Designing a minibinder against Protein ApaG

Target, Protein ApaG: MINSPRVCIQVQSVYIEAQSSPDDERYVFAYTVTIRNLGRAPVQLLGRYWLITNGHGRETEVQGEGVVGVQPRIAPGEEYQYTSGAVIETPLGTMQGHYEMIDENGDAFTIDIPVFRLAVPTLIH

Starting binder: SYKELDEEELEELAKEGFKEVQEAIGDPEAEADDNVAIYIIMNYIIIFYLVDGDVWVVTASVDKDGEVKIELVGKFEEWLANP

Computed backbone of the complex, before any changes:
């Protein structure tokens, strides 16, 4: 019965030119995640896992408790939204992962974060 | 869901956001470099300030009621270290 809660994930990213240095192979991005609880009971985010893949195919894993220093409890019909940063060595890459959550009974479940691109906006290929 | 801000509103927001940086530094007379960078992503506004060689990050968000909330994130390198 794990993974039946109605939680929707949306992500958008933006290239942070001012903090990037292509000559040093440093490309900084911000990303905003929206976590919507479409169910009828509260859920709580406990942890996160990220797989970050750069344009050379190099993968970096991140795992940690919470997001931005908190483990938000999201009431039914509500959302939680946060912005964080990531750096990759190429002008194009991806992020994907999952959140570790608990339902109203304290039972663990995971919610997949669909893959999204980190891309310099004028890049074609 | 969110209210789009024009250039004057963004400039005023940047002035308000810098007060958070001044408080964190403990210097109300601290000045940012002229090149404040502002980025918009969904309902978040991300502002980067250069102060004495350190880059500071402030976020501002607009909730569903149109209320603006300003939060100091901290130094840029610390923000990047915790995806």
């Amino acid at each position: 019965m794990i993974n039946s809660p109605r939680v929707c994930i949306q992500v958008q990213s933006v290239y942070i030119e001012a903090q990037s240095s292509p000559d040093d192979e440093r490309y900084v991005f911000a990303y905003t995640v929206t976590i919507r609880n479409l169910g009828r009971a509260p859920v709580q985010l406990l942890g996160r896992y990220w797989l970050i893949t750069n344009g050379h195919g190099r993968e970096t894993e991140v795992q940690g408790e919470g997001v931005v220093g908190v483990q938000p409890r999201i009431a039914p019909g509500e959302e939680y939204q946060y912005t964080s940063g990531a750096v990759i060595e190429t002008p194009l890459g991806t992020m994907q992962g999952h959140y570790e959550m608990i339902d109203e009974n304290g039972d663990a479940f995971t919610i997949d974060i669909p893959v999204f691109r980190l891309a310099v906006p004028t890049l074609i290929h | 869901s969110y209210k789009e801000l024009d250039e004057e509103e963004l400039e005023e927001l940047a002035k308000e956001g810098f007060k958070e940086v001044q408080e964190a530094i403990g210097d109300p007379e601290a000045e940012a470099d002229d090149n404040v960078a502002i980025y918009i992503i969904m309902n978040y506004i991300i502002i980067f300030y250069l102060v004495d060689g350190d880059v500071w990050v402030v976020t501002a968000s607009v909730d569903k009621d149109g209320e603006v909330k300003i939060e100091l994130v901290g130094k840029f390198e610390e923000w990047l270290a915790n995806p």

Every structure and every effect on binding described here is a computed prediction, plausible but not measured.

1. The binder's Phe76, in its second helix, rests against target Gln19 and Val28. What follows from arginine in place of Phe76? Result: The variant is superior by the score and becomes the incumbent, the design to beat. Arg76 keeps the Gln19 contact and adds a hydrogen bond to it, though it leaves Val28. That bond may outweigh two losses elsewhere: binder Glu77's salt bridge with target Arg26, and binder Asn82's backbone hydrogen bond to target Ser84.

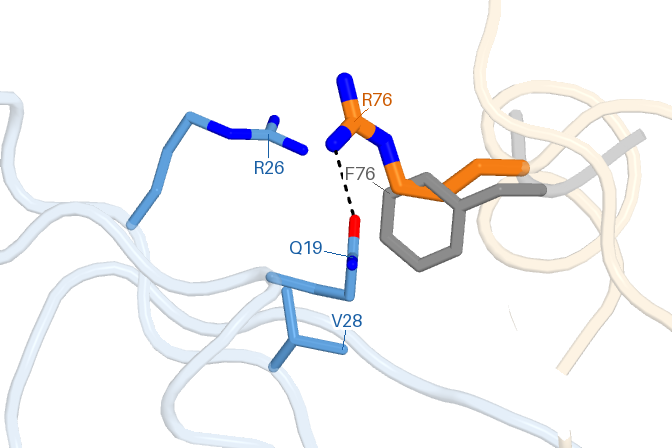
Arginine (orange) in place of Phe76 (gray), with target Gln19, Arg26 and Val28 in blue. In every panel, a dashed line is a polar contact in that particular model; only those that persist from model to model count as bonds in the text.

2. On the binder's second strand, Tyr44 touches target Thr32, Gln81, Tyr82 and Thr83 and hydrogen-bonds to the Gln81 backbone. How does phenylalanine in place of Tyr44 fare? Result: The modelled interface improves, and the change is kept. Removing the hydroxyl removes the bond, but the ring retains its neighbours. Ring packing seems to be what matters, and the bond may not have repaid the cost of taking a hydroxyl out of water.

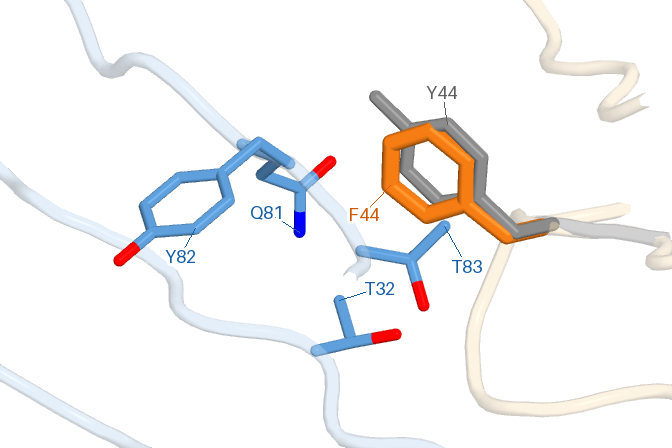
Phenylalanine in place of Tyr44, beside target Thr32, Gln81, Tyr82 and Thr83.

3. Ile41, on the binder's first strand, lies against target Gln12, Ser13, Val14, Tyr31 and Thr32. What does valine in place of Ile41 do? Result: The change is predicted to be tolerated, without gain, so the incumbent stays. Valine loses Ser13 but makes a backbone hydrogen bond to Thr32. Either branched, nonpolar side chain apparently covers enough of this patch.

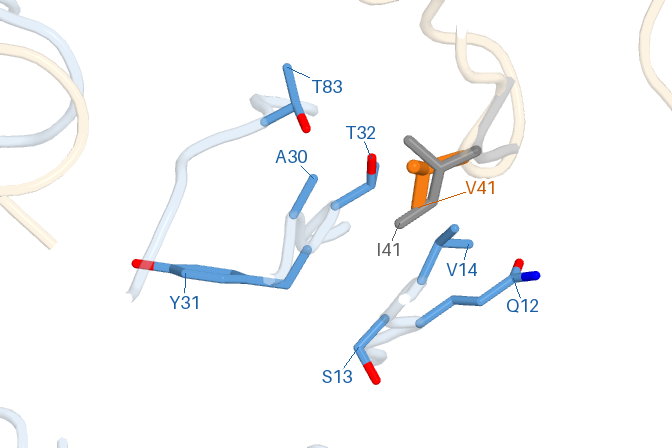
Valine in place of Ile41, near target Gln12, Val14, Tyr31 and Thr32.

4. Binder Phe48, on the second strand, touches target Ile16 and Gln19. In the binder's second helix, Arg76 bonds to Gln19 and Trp79 covers target Ala30, Ser84 and Gly85. What happens with threonine in place of Phe48, histidine in place of Arg76 and serine in place of Trp79? Result: The variant is far inferior by the score and is discarded. It cannot be placed reliably on the target, so its contacts are unknown. Losing two large aromatic surfaces is a plausible cause, though no change is isolated.

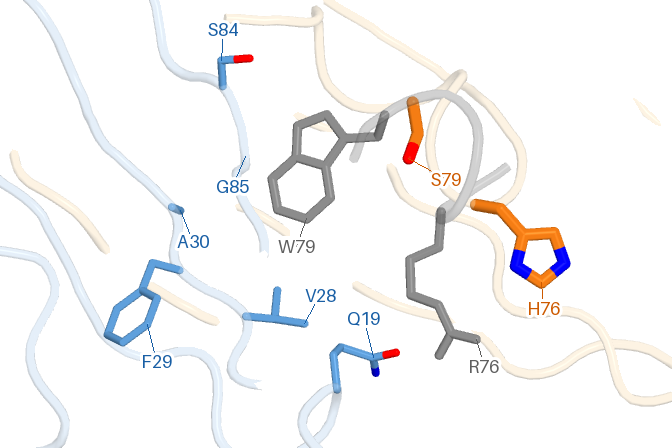
Serine in place of Trp79 and histidine in place of Arg76, overlaid on the incumbent's pose near target Gln19, Ala30 and Ser84.

5. The binder's last residue, Pro83, touches target Ile52 and Val62, while its backbone hydrogen-bonds to target Arg48. What comes of lysine in place of Pro83? Result: The modelled interface deteriorates, and proline stays. Lysine keeps these contacts and adds target Ala86. Elsewhere some contacts form, but binder Arg76 and Leu80 lose their packing against target Gln19 and Val28, respectively. The contacts give no clear explanation, although a charge may suit this nonpolar patch poorly.

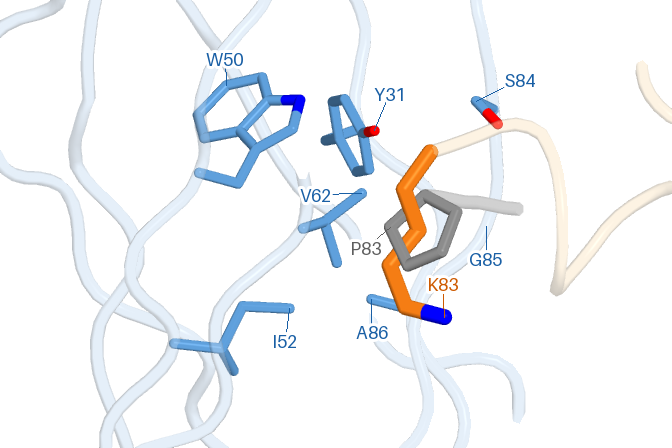
Lysine in place of Pro83, near target Ile52, Val62 and Ala86.

6. The binder's loop residue Met42 touches target Gln12 and Thr32, its Phe44 covers target Thr32 and Gln81 through Thr83, and its Phe48 meets target Ile16 and Gln19. What follows from leucine in place of Met42, glutamine in place of Phe44 and serine in place of Phe48? Result: The combination is predicted to be severely damaging and is dropped. Leu42 keeps only Gln12, Gln44 retains the ring's neighbours and hydrogen-bonds to Thr83, and Ser48 leaves Ile16 and merely grazes Gln19. Lost aromatic packing is a likely cause, but the blame cannot be divided.

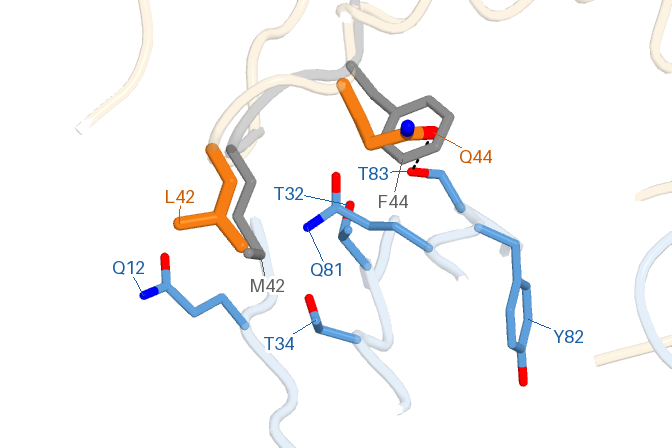
Glutamine in place of Phe44 and leucine in place of Met42, near target Gln12, Thr32 and Thr83.

7. Binder Ile41 sits on the target strands around Val14 and Tyr31. Binder Trp79 covers target Ala30, Ser84 and Gly85, and binder Pro83 meets target Arg48, Ile52 and Val62. How does the design respond to lysine in place of Ile41, asparagine in place of Trp79 and tyrosine in place of Pro83? Result: By the score it is far inferior, and the incumbent stands. No dependable arrangement of the complex emerges. Burying a charge at 41 or removing the large ring at 79 could be responsible, as could added bulk at 83.

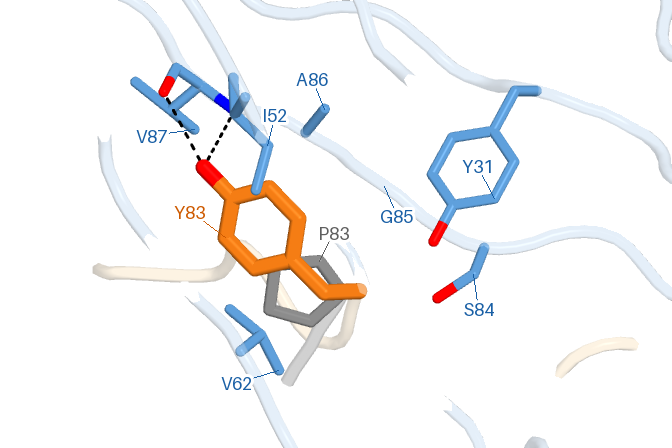
Tyrosine in place of Pro83, near target Tyr31, Ile52 and Val62.

8. Binder Met42 leans from its loop onto target Gln12 and Thr32. What is the effect of asparagine in place of Met42? Result: The modelled interface holds level, and methionine stays. Asparagine keeps both contacts and hydrogen-bonds to Gln12, a bond that may only replace those it would make with water.

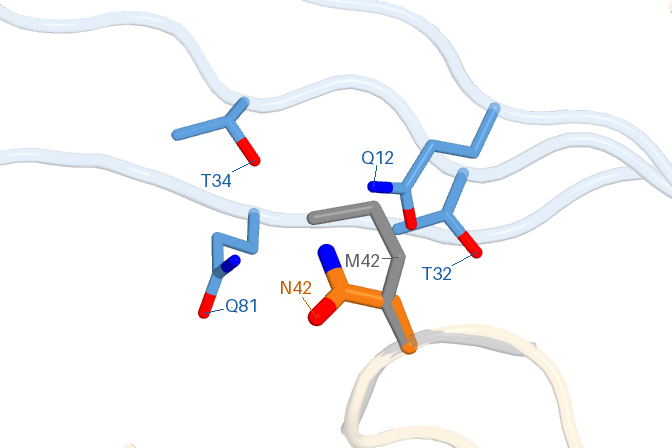
Asparagine in place of Met42, beside target Gln12 and Thr32.

9. At the same contact with target Gln12 and Thr32, what about glutamine in place of Met42? Result: The two designs are about equal by the score, so the incumbent remains. Glutamine touches both residues, suggesting that this loop position does not need a nonpolar side chain.

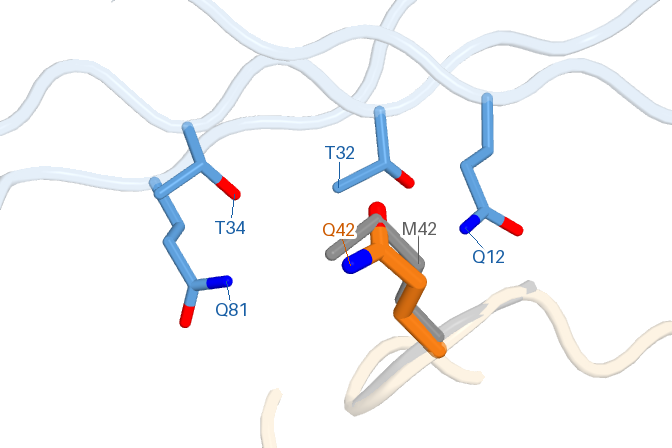
Glutamine in place of Met42, beside target Gln12 and Thr32.

10. Leu80, in the binder's second helix, nestles among target Val28, Gly85, Ala86 and Val87. How does histidine in place of Leu80 fare? Result: The modelled interface deteriorates sharply, and leucine is retained. Histidine reaches only Val87, and binder Arg76 stops packing against target Gln19. New contacts from binder Trp79 and Asn82 do not compensate. A flat, polar ring probably fits this nonpolar site less well than branched leucine.

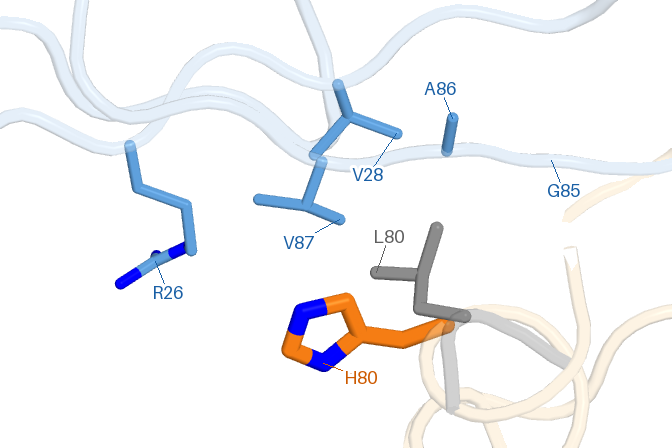
Histidine in place of Leu80, near target Val28, Gly85, Ala86 and Val87.

11. The ring of binder Phe48 spans target Ile16 and Gln19. What happens with leucine in place of Phe48? Result: This change is predicted to be highly damaging and is rejected. Leucine holds Gln19 but loses Ile16, while binder Asn82 regains its backbone bond to target Ser84. Being nonpolar is apparently not enough, and the side chain seems to need the ring's reach.

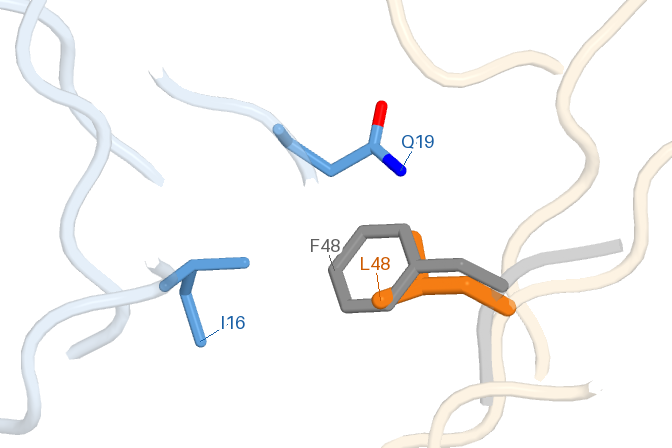
Leucine in place of Phe48, beside target Ile16 and Gln19.

12. Binder Pro83 rests on target Ile52 and Val62, with a backbone bond to target Arg48. What does methionine in place of Pro83 do? Result: It is predicted to be tolerated, and the incumbent is unchanged. Methionine keeps Arg48 and Ile52 and trades Val62 for target Ala86 and Met95. Target Val28 meanwhile passes from binder Leu80 to Trp79. Since a flexible, uncharged side chain is accepted, lysine's difficulty in trial 5 may have been its charge.

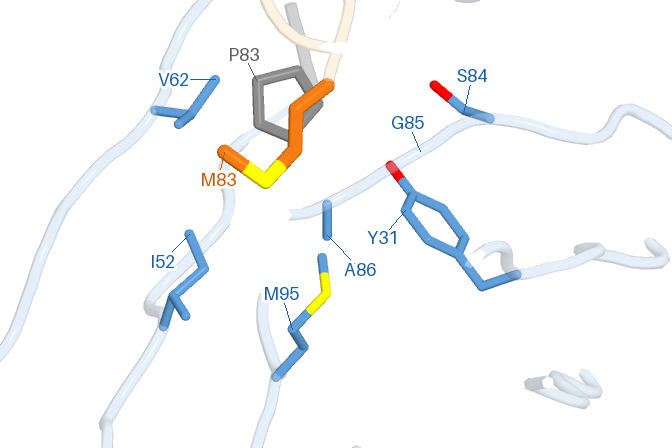
Methionine in place of Pro83, near target Ile52, Val62, Ala86 and Met95.

13. Binder Met42 touches target Gln12 and Thr32, and Thr59, on the binder's third strand, touches target Thr83. Binder Arg76 bonds to target Gln19 but lies near the target's likewise positive Arg26. What follows from leucine in place of Met42, valine in place of Thr59 and valine in place of Arg76? Result: The combination is predicted to be advantageous and becomes the incumbent. Each position keeps its packing partners, and although the hydrogen bond to Gln19 goes, binder Val55 now touches that residue too. Relief of charge repulsion at 76 or a less polar contact at 59 could help, but neither is tested alone.

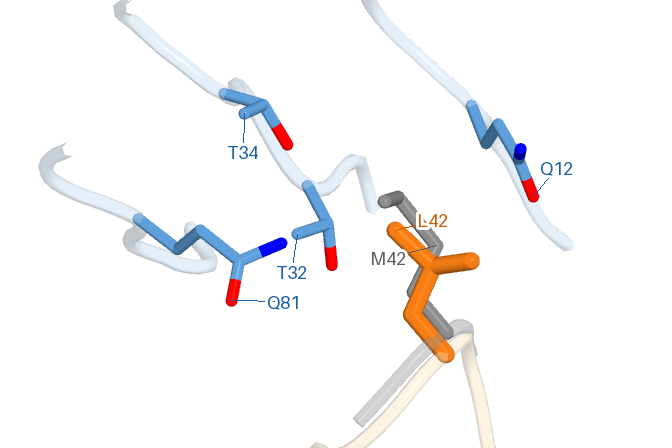
Leucine in place of Met42, beside target Gln12 and Thr32.

14. In the incumbent, Leu42 touches target Gln12 and Thr32, helical Glu77 again forms a salt bridge with target Arg26, and Trp79 covers target Ala30, Ser84 and Gly85. What comes of asparagine in place of Leu42, aspartate in place of Glu77 and tyrosine in place of Trp79? Result: The variant is inferior by the score and is set aside. Asn42 keeps its neighbours, the shorter Asp77 loses the salt bridge, and Tyr79 bonds to the Ser84 backbone but leaves Ala30. Binder Ile46 also loses target Thr83, and binder Leu80 loses target Ala86. Asparagine was tolerated in trial 8, so suspicion falls on 77, 79 or both.

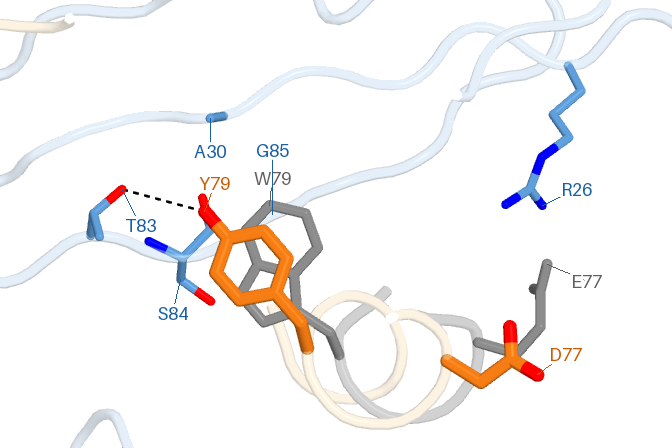
Tyrosine in place of Trp79 and aspartate in place of Glu77, near target Arg26, Ala30 and Ser84.

15. Binder Leu42 lies against target Gln12 and Thr32. What is the effect of restoring methionine in place of Leu42? Result: The modelled interface is essentially unchanged, and leucine stays. Methionine makes the same contacts, which suggests that the gain in trial 13 comes from one or both valines.

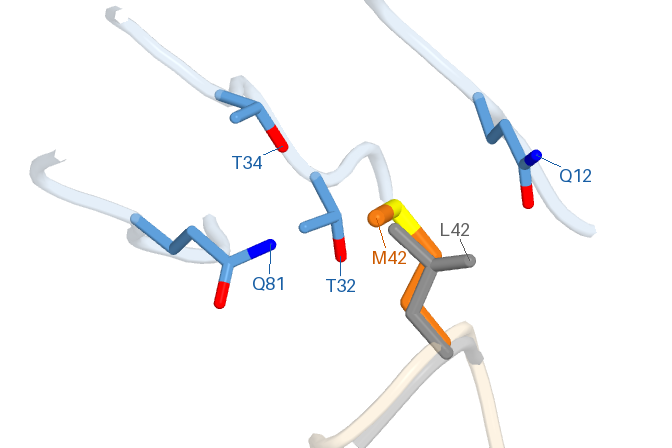
Methionine in place of Leu42, beside target Gln12 and Thr32.

16. Asn35, in a binder loop, has no lasting contact with the target. How does valine in place of Asn35 fare? Result: It is level with the incumbent by the score and is not adopted. Valine makes no lasting contact either. Binder Tyr2 loses a hydrogen bond to target Gln81 and binder Val55 leaves target Gln19, so those contacts may contribute little.

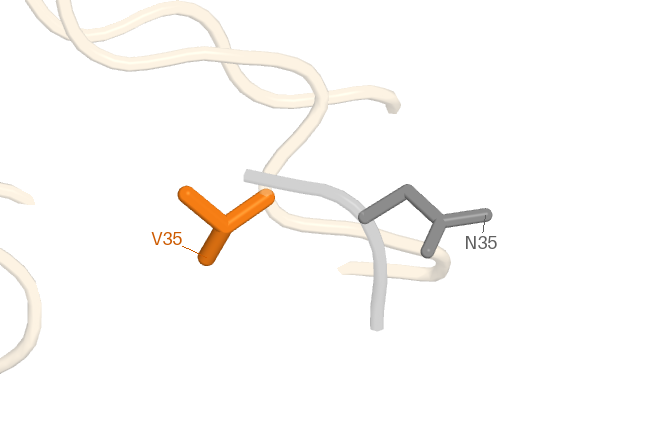
Valine in place of Asn35, with the incumbent overlaid on the variant's pose and no target residue near enough to show.

17. The neighbouring binder loop residue, Val36, also lacks a stable partner on the target. What about isoleucine in place of Val36? Result: The change is predicted to be neutral, and the incumbent stands. Isoleucine finds no partner either, so its extra carbon presumably adds nothing to the interface.

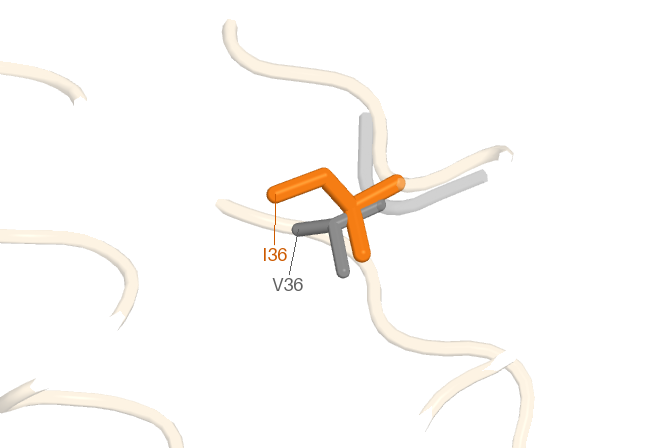
Isoleucine in place of Val36, with no target residue near enough to show.

18. The binder's loop residue Asn43 brushes target Gln81, its Glu77 pairs with target Arg26, and its Leu80 sits among target Val28 and Gly85 through Val87. What happens with aspartate in place of Asn43, arginine in place of Glu77 and glycine in place of Leu80? Result: The modelled interface deteriorates greatly, and the changes are dropped. Asp43 and Arg77 hold no target residue, and Gly80 scarcely reaches Val87. Binder Trp79 picks up Val28, but binder Ile41 loses target Tyr31 and Thr32. Removing leucine's side chain and reversing the charge facing Arg26 probably both hurt, and glycine may also loosen the helix.

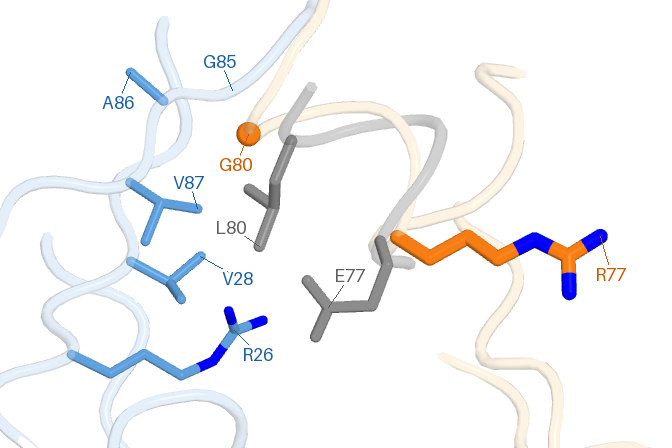
Glycine in place of Leu80 and arginine in place of Glu77, near target Arg26, Val28 and Val87.

The best design overall is the incumbent from trial 13, which is far superior to the start by the score and has a confidently predicted interface. It carries leucine in place of Met42, phenylalanine in place of Tyr44, valine in place of Thr59 and valine in place of Phe76.

Final binder: SYKELDEEELEELAKEGFKEVQEAIGDPEAEADDNVAIYIILNFIIIFYLVDGDVWVVVASVDKDGEVKIELVGKVEEWLANP

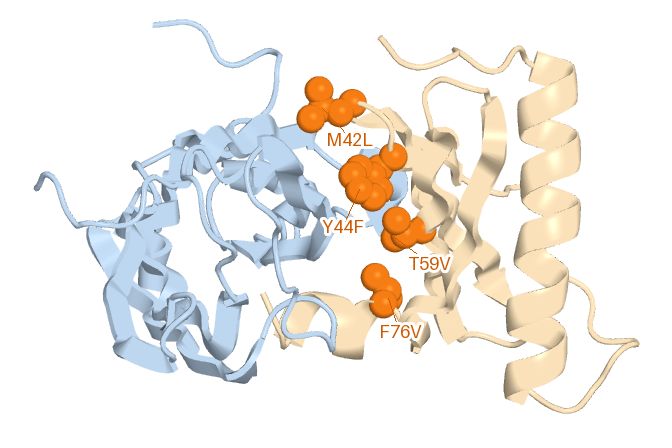
The final complex, with the target pale blue, the binder pale orange and the side chains that differ from the start as orange spheres.

Against ApaG, the predictions favor well-fitted nonpolar side chains laid across the target's strands and the adjoining Ile16 and Gln19. The clearest evidence is for the binder's Phe48, whose ring reaches Ile16, and its Leu80, against target Val28 and Gly85 through Val87. They also favor phenylalanine over tyrosine at binder position 44, and accept isoleucine or valine at 41. Binder Trp79 over target Ala30, and binder Glu77 facing target Arg26, appear worth keeping, as do valines at binder positions 59 and 76, though this rests on combined changes. Binder Tyr39 bonds to the backbone of target Glu17 and Ala18, but its importance is untested.

There is latitude at binder position 42, which accepts methionine, leucine, asparagine or glutamine, and at 83, which accepts proline or methionine. The changes tried at 35 and 36 make no appreciable difference. The predictions disfavor smaller side chains at 48, histidine at 80 and lysine at 83, along with combinations that strip away Trp79, Leu80 or the Glu77 salt bridge. An added hydrogen bond brings no dependable predicted gain, so preserving the packing comes first.